# Substitutions in a minibinder against a bacterial DUF3795 domain-containing protein

The target was a DUF3795 domain-containing protein from bacteria.

Target sequence: MQPVLSRCGYRCDLCLAYKPNVEKTPANQQILSDGWFKYFGFRIEAANIVCDGCMGDHLKLIDLACPVRPCVIEKGLQTCAACDEYVCEKLKERMVIFEEVKQRMRNDIPEDDYYYLIQPYENKRRLNYYKLTGEIIK

Starting binder, the first template: NPARDARIRRRMAILRRIFPRLLARSDYLEFYLKHDGPDDAAAQAAFDDTQRRLAYNRDIYMRLKRML

Folding the sequences together gives this model.
Amino acid sequence: MQPVLSRCGYRCDLCLAYKPNVEKTPANQQILSDGWFKYFGFRIEAANIVCDGCMGDHLKLIDLACPVRPCVIEKGLQTCAACDEYVCEKLKERMVIFEEVKQRMRNDIPEDDYYYLIQPYENKRRLNYYKLTGEIIK
Amino acid sequence: NPARDARIRRRMAILRRIFPRLLARSDYLEFYLKHDGPDDAAAQAAFDDTQRRLAYNRDIYMRLKRML
Repeated sequence: MQPVLSRCGYRCDLCLAYKPNVEKTPANQQILSDGWFKYFGFRIEAANIVCDGCMGDHLKLIDLACPVRPCVIEKGLQTCAACDEYVCEKLKERMVIFEEVKQRMRNDIPEDDYYYLIQPYENKRRLNYYKLTGEIIK
Repeated sequence: NPARDARIRRRMAILRRIFPRLLARSDYLEFYLKHDGPDDAAAQAAFDDTQRRLAYNRDIYMRLKRML
């Protein structure tokens, strides 16, 4: 599967909620329901965890209140990486930084939890790397 | 010239390994300075040095990319 870089720098193709990933492994929905609550403090019932990704036109999205997607679209940009106001307050509301998660949890993060629940959403690191290189990393 | 391009691509690959480490250091120091040690001059200097290294290496990377 090709990398799917979202408007805010998430990797939709890595997100277990992404429809192709749910269809491949339906048990992923419960992993996300529990994991999002554990690491980010919100709960969505597993049966409702399906997302088309933010780059399409007719979208079922997890984050219906996202301020980033409409802003990026209105400015005619593909991602926040191209914005002159990069790392604005809107983007900050949807940023995930692994060092901050580690500090908040006060524990080492299990390797599987990192790959399933943190890495897909590490947008600051990914956008910064994209701004440096033009490449999309995990 | 394929041999030249291969050398350029190898240099770019080295930089692609360096960038994640510098970015992770930058994130750590930014968080630390904001929440734990805002008056820590050594941490501020390390952060500034990390920013200089990022800018320096990006300039090299982009010059190499343009040569391809």

Nothing was measured in the laboratory; all structures and outcomes are computed predictions.

## R16Y and F19Y

With R16Y and F19Y, affinity for the target was expected to fall sharply. In the binder's first helix, R16 had rested against target Y129 and made a backbone hydrogen bond to it, while F19 lay against target Y129, L132 and T133. The variant could not be placed reliably, so the loss could not be traced to either the missing charge at 16 or the added hydroxyl at 19.

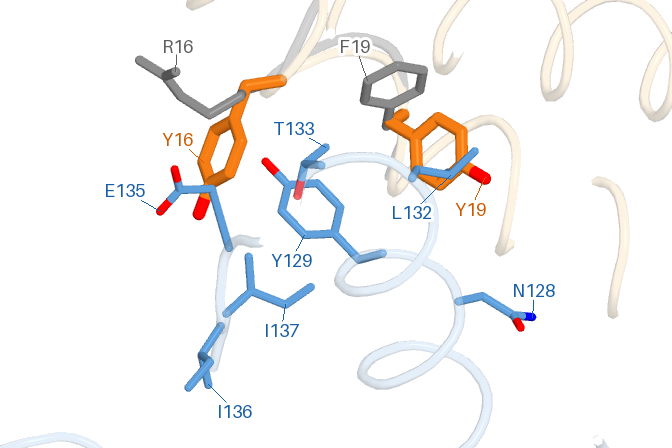
R16Y and F19Y overlaid on the template's pose, with old side chains gray, new ones orange, and target residues including Y129, L132 and T133 blue. The close-ups each come from a single predicted structure, whose polar contacts are dashed; the text goes by what most predictions agree on, which may be fewer bonds.

## Y61R

Y61R was likely a major setback. Y61, in the binder's second helix, had packed against target T133, and with arginine no dependable binding mode emerged. A flexible, charged chain was probably a poor replacement for the ring's flat surface.

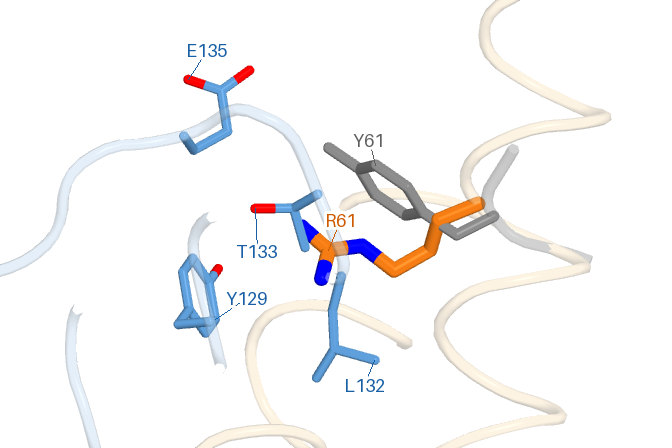
Y61R overlaid on the template's pose near target L132, T133 and E135.

## D27P and R58I

The D27P/R58I variant was compared with the template, and its predicted binding was judged far worse. Binder D27 had touched target I97 and formed a salt bridge with target K124. In the second helix, R58 had hydrogen-bonded to the backbone of target K131 and lain against target L132. Neither replacement could supply those polar interactions, and proline may also have distorted the first helix.

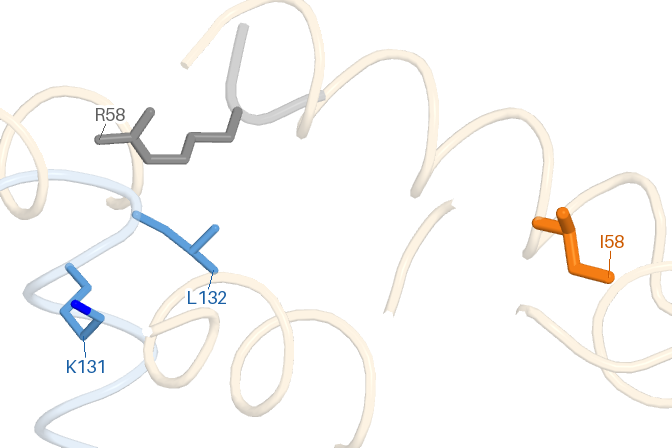
R58I overlaid on the template's pose beside target K131 and L132.

## Y61Q

The Y61Q variant was modelled as a much worse binder than the template. Glutamine is neutral, yet like arginine it left the binder's position uncertain. This suggested that losing the tyrosine against target T133 mattered more than the charge of its replacement.

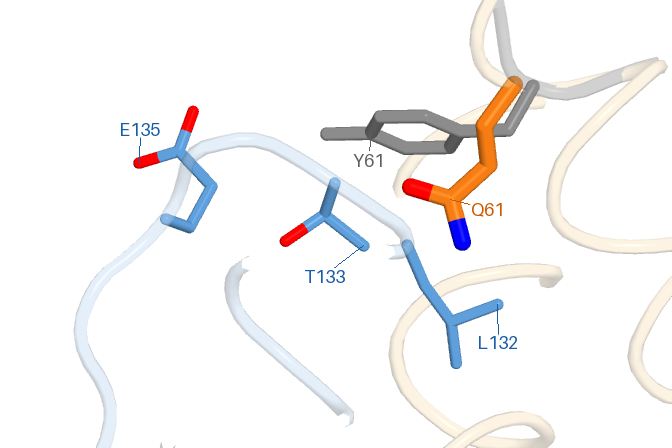
Y61Q overlaid on the template's pose near target L132, T133 and E135.

## F19E and Y61H

With F19E and Y61H, affinity was predicted to drop steeply. Both original rings had met target T133, one from each binder helix. Glutamate would put a charge beside the target's nonpolar L132, and histidine offers a smaller, more polar ring than tyrosine. Either could have explained the lack of a convincing complex.

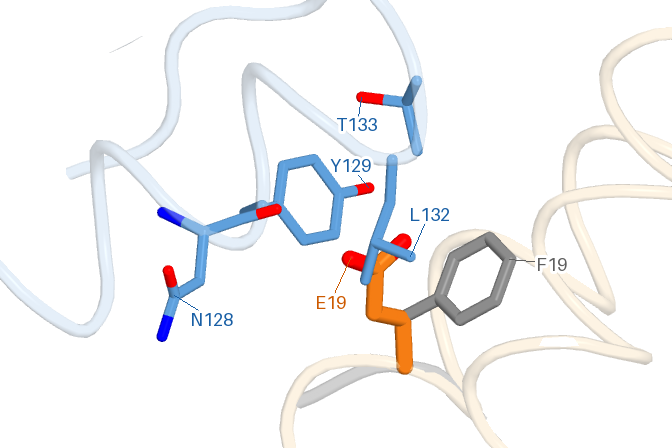
F19E overlaid on the template's pose among target Y129, L132 and T133.

## I14R and P20Q

Together, I14R and P20Q were likely an improvement. Binder position 14 had no lasting target contact before or after, and Q20 lay against target Y129 as proline had. Farther along the helix, F31 gained contact with target E99 and K34 formed a salt bridge with target E100, while D27 lost its bridge to target K124.

Proline lacks the amide hydrogen that a regular helix uses, so replacing it may have let the first helix settle differently, although neither substitution was tested alone. This variant became the template.

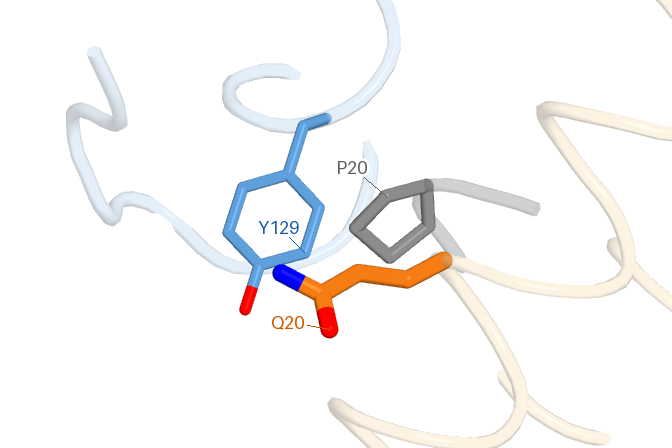
P20Q beside target Y129.

## F19I and Q20V

Set against the new template, the F19I/Q20V variant was predicted to bind far less well. F19 had covered target L132 and T133, and Q20 had met target Y129. Both replacements branch close to the backbone, which tends to disfavor helices, and their shorter reach may also have left this patch poorly covered.

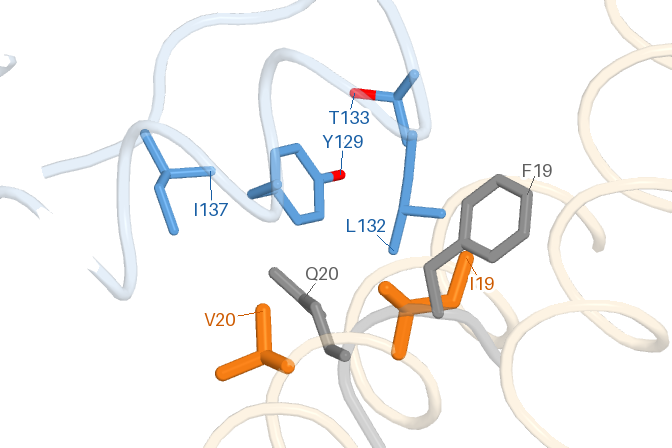
F19I and Q20V near target Y129, L132, T133 and I137.

## F31R

The F31R variant was computed to be a worse binder than the template. F31 had contacted target E99, E100 and Q103; arginine kept only E99 and formed no salt bridge despite the nearby acids. Binder Q20 lost target Y129, and binder K34 lost its bridge to target E100. New interactions of binder R16 and Y61 with target E135, and of binder L54 with target L132, apparently did not compensate. Position 31 may have been better served by nonpolar packing against the glutamates' carbon chains.

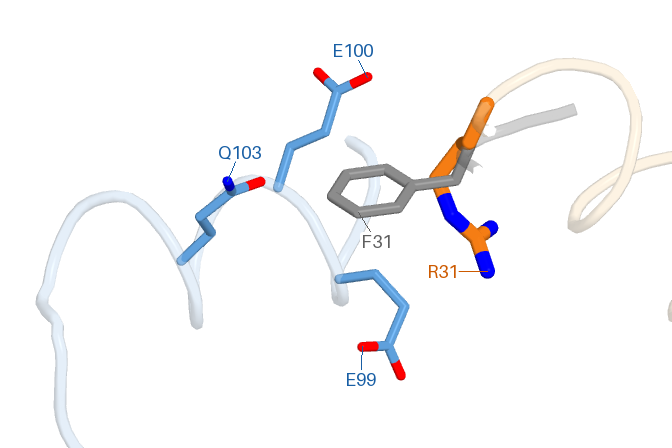
F31R beside target E99, E100 and Q103.

## R16L and M62F

With R16L and M62F, a large decrease in affinity was expected. R16 had lain against target Y129, whereas M62 only grazed target K131, L132 and T133. Leucine may have lacked the reach, or phenylalanine may have crowded the interface, but no trustworthy complex was available to decide.

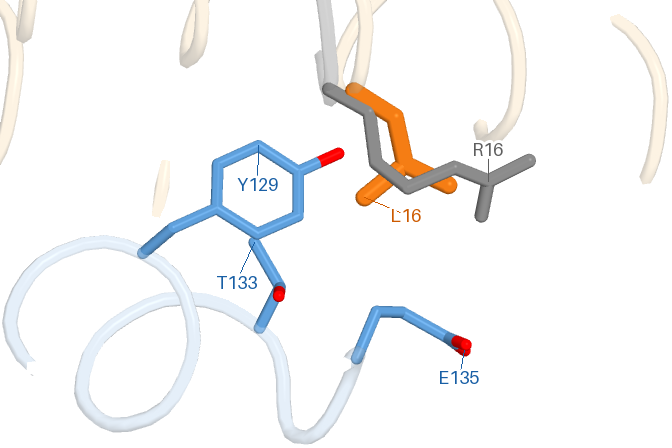
R16L near target Y129, T133 and E135.

## R16K and R58Y

The combination of R16K and R58Y was probably a severe setback. Lysine preserved the charge beside target Y129 but lacked arginine's flat guanidinium group. Tyrosine replaced the binder's link to the backbone of target K131 with a stiffer side chain. Either change of shape could have been responsible.

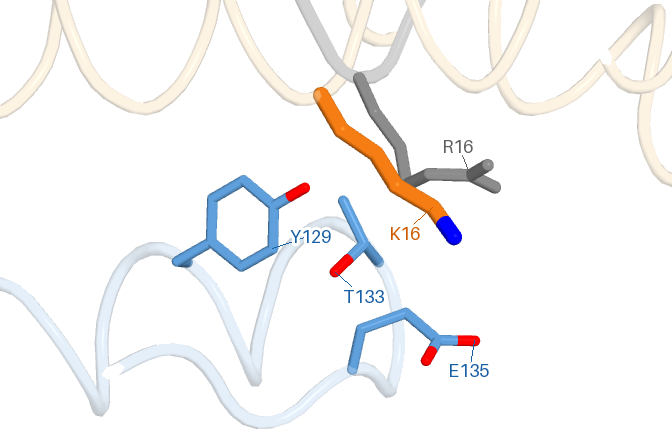
R16K near target Y129, T133 and E135.

## R58P

When the R58P variant was weighed against the template, its modelled binding was far worse. This single substitution showed that position 58 was sensitive on its own. Proline could not donate a hydrogen bond to target K131, and it probably also disturbed the binder's second helix.

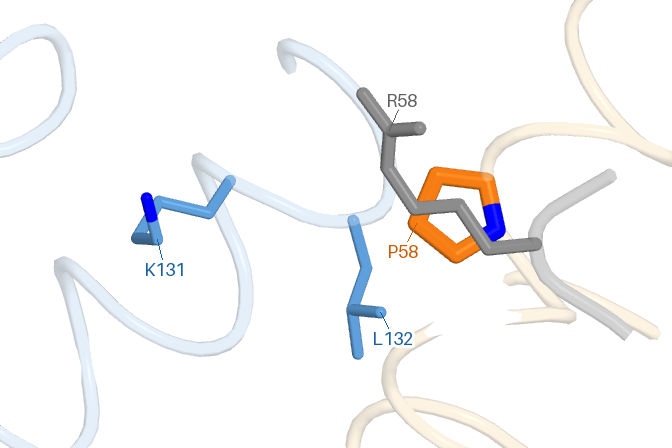
R58P overlaid on the template's pose beside target K131 and L132.

## Q20L and R58M

The Q20L/R58M variant was predicted to be a much poorer binder than the template. In principle, leucine could pack against target Y129 and methionine against target L132, yet no clear binding mode appeared. Losing the hydrogen bond to target K131 was a plausible cause, though Q20L may have contributed.

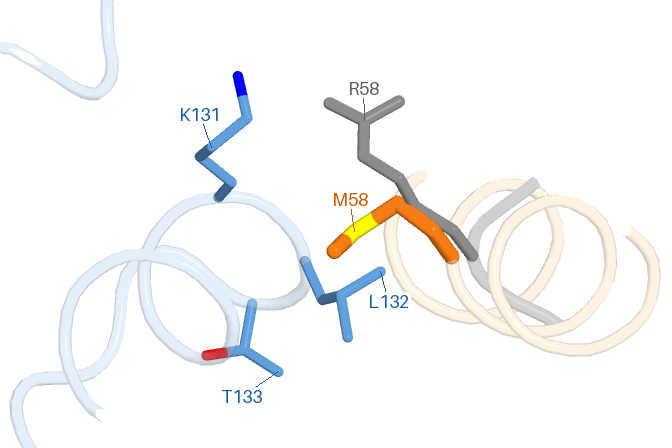
R58M overlaid on the template's pose near target K131, L132 and T133.

## E30P

With E30P, affinity was expected to decline greatly. Binder E30 had formed a salt bridge with target K124. Proline removed that charge and may have bent the first helix, two effects that this variant could not separate.

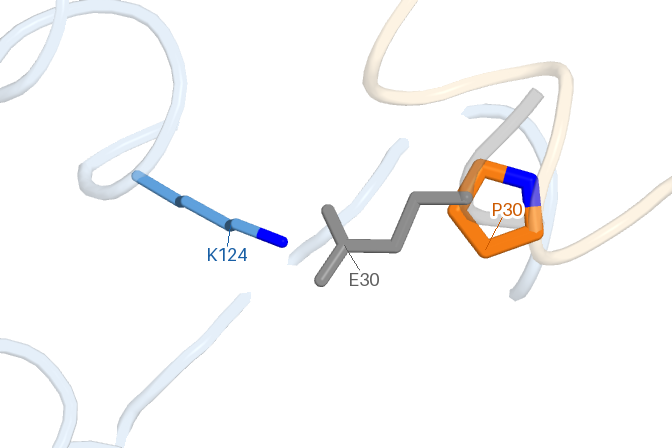
E30P beside target K124.

## H35Y and R58W

Pairing H35Y with R58W was likely a large step backward. H35 had only brushed target E100 and Q103, while R58 had engaged target K131 and L132. Tryptophan's bulky ring probably could not reproduce arginine's hydrogen-bond geometry, but harm from the larger ring at 35 could not be excluded.

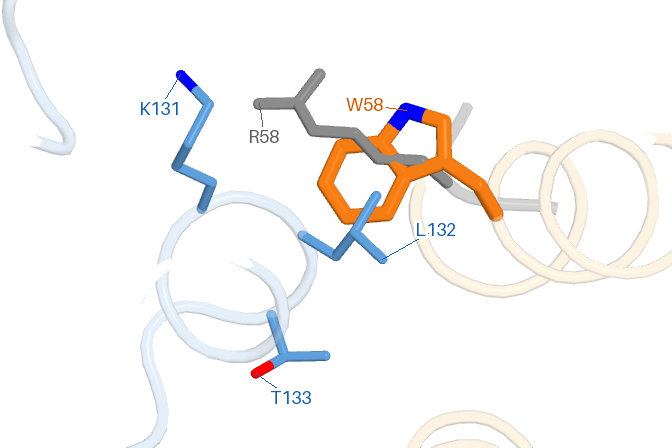
R58W near target K131, L132 and T133.

## E30R and L54V

The E30R/L54V variant was assessed against the template, and its computed binding was much weaker. E30R put a positive charge where glutamate had paired with target K124, and L54V shortened a side chain that scarcely reached target L132. Charge repulsion was the more obvious explanation, although it was not isolated.

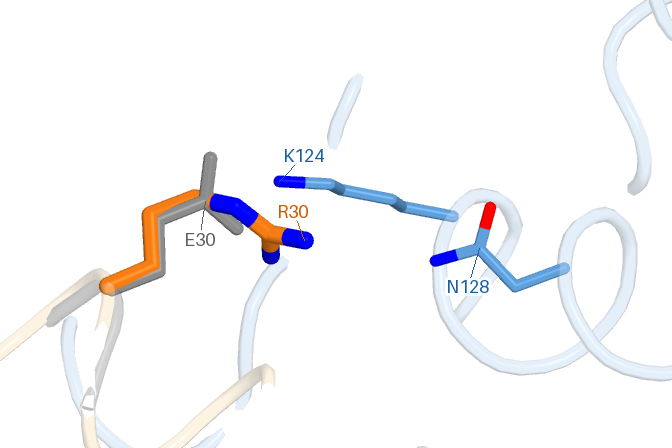
E30R overlaid on the template's pose near target K124 and N128.

## F19L and K34E

The F19L/K34E variant was modelled as a weaker binder than the template. Leucine only skimmed target L132 and T133, where phenylalanine had packed, and the charge reversal at 34 abolished the bridge to target E100. Binder F31 also lost target E99, and binder R58 lost its hydrogen bond to target K131. Binder Q20 gained target I137 and binder D27 recovered its bridge to target K124, but these gains seemed insufficient.

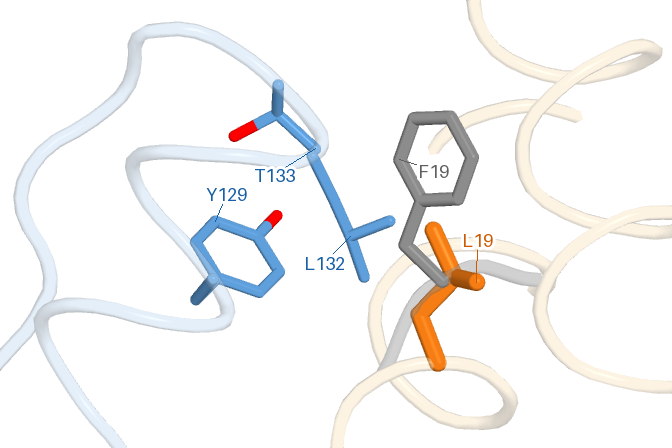
F19L among target Y129, L132 and T133.

## L15M and D59G

With L15M and D59G, affinity was predicted to increase. Neither position touched the target consistently before or after, although binder R16 gained packing against target T133, and binder L54 against target L132. The contacts did not explain how this arose, and glycine usually destabilizes a helix; a small shift between the binder's helices was one possibility. Both substitutions entered the template.

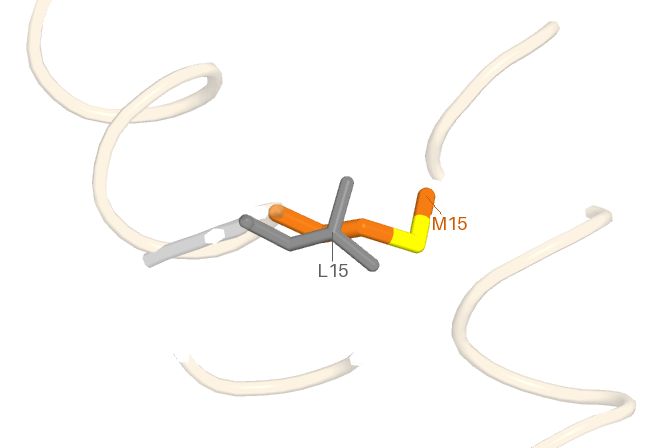
L15M, with no target residue near enough to be drawn.

## R16P and K65M

R16P with K65M was likely a serious setback. R16 had rested on target Y129 and T133, and K65 had hydrogen-bonded to the backbone of target T133. Proline may have disrupted the first helix, while methionine's side chain could not donate that bond. Their separate costs remained unknown.

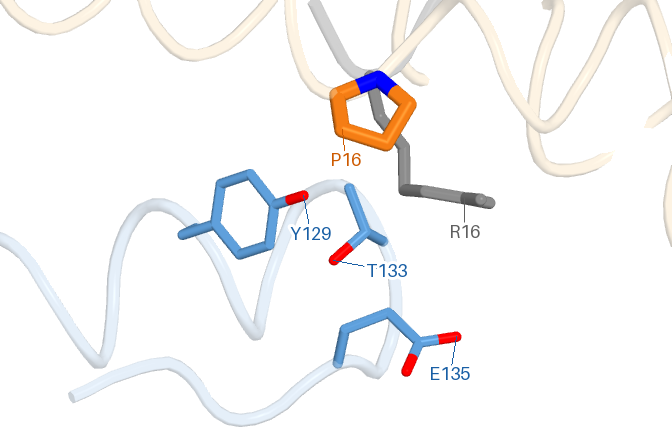
R16P overlaid on the template's pose near target Y129, T133 and E135.

## F31V

The F31V variant was compared with the template, and its predicted binding was judged better. Valine retained contact with target E99 and E100 but gave up Q103. Binder Q20 gained target I137, and binder D27 gained packing against target I97 and a salt bridge with target K124, while binder L54 lost its packing against target L132. A smaller nonpolar side chain may have seated the first helix more closely, as the long, charged arginine would not have done. F31V was kept.

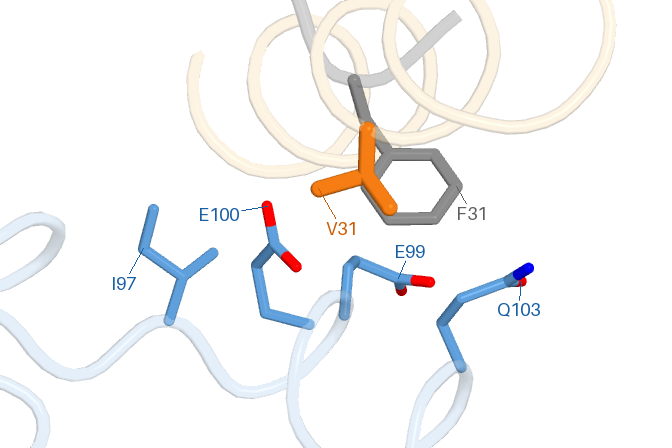
F31V near target I97, E99, E100 and Q103.

## The resulting design

The best design overall carried I14R, L15M, P20Q, F31V and D59G, and was predicted to bind far better than the start, with a confidently modelled interface.

Final sequence: NPARDARIRRRMARMRRIFQRLLARSDYLEVYLKHDGPDDAAAQAAFDDTQRRLAYNRGIYMRLKRML

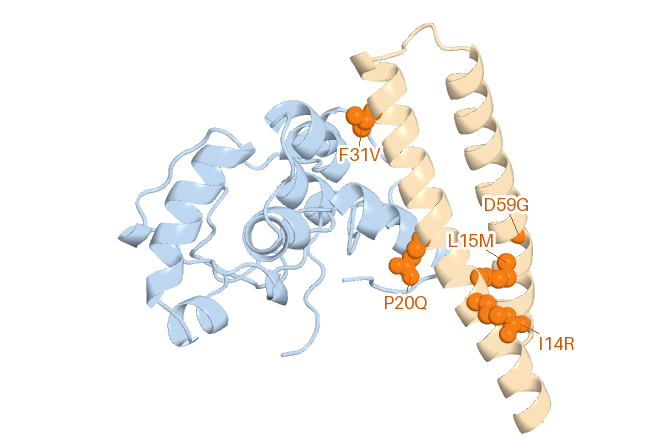
The whole final complex, with the target pale blue, the binder pale orange, and side chains that differ from the start as orange spheres.

## What the predictions favored

The predictions favored a binder that gripped the target's helical patch of Y129, L132 and T133 with both helices. The first supplied a long arginine at 16, an aromatic F19, glutamine at 20 and a nonpolar L23. The second supplied the ring of Y61, with R58 and K65 as hydrogen-bond donors to the target backbone at K131 and T133.

Beyond that patch, the favored binder matched charges, setting D27 and E30 against target K124 and K34 against target E100. Position 31 did best with a small nonpolar side chain, flanked by binder Y28 against target E99 and binder H35 hydrogen-bonded to target E100.

The predictions argued against introducing proline into the interface helices, placing arginine at 31, or exchanging Y61 for a flexible polar residue. Every variant that replaced R16, F19 or R58, or reversed the charge at 30 or 34, also fared worse. Most of that evidence came from paired substitutions, but it favored leaving those side chains in place.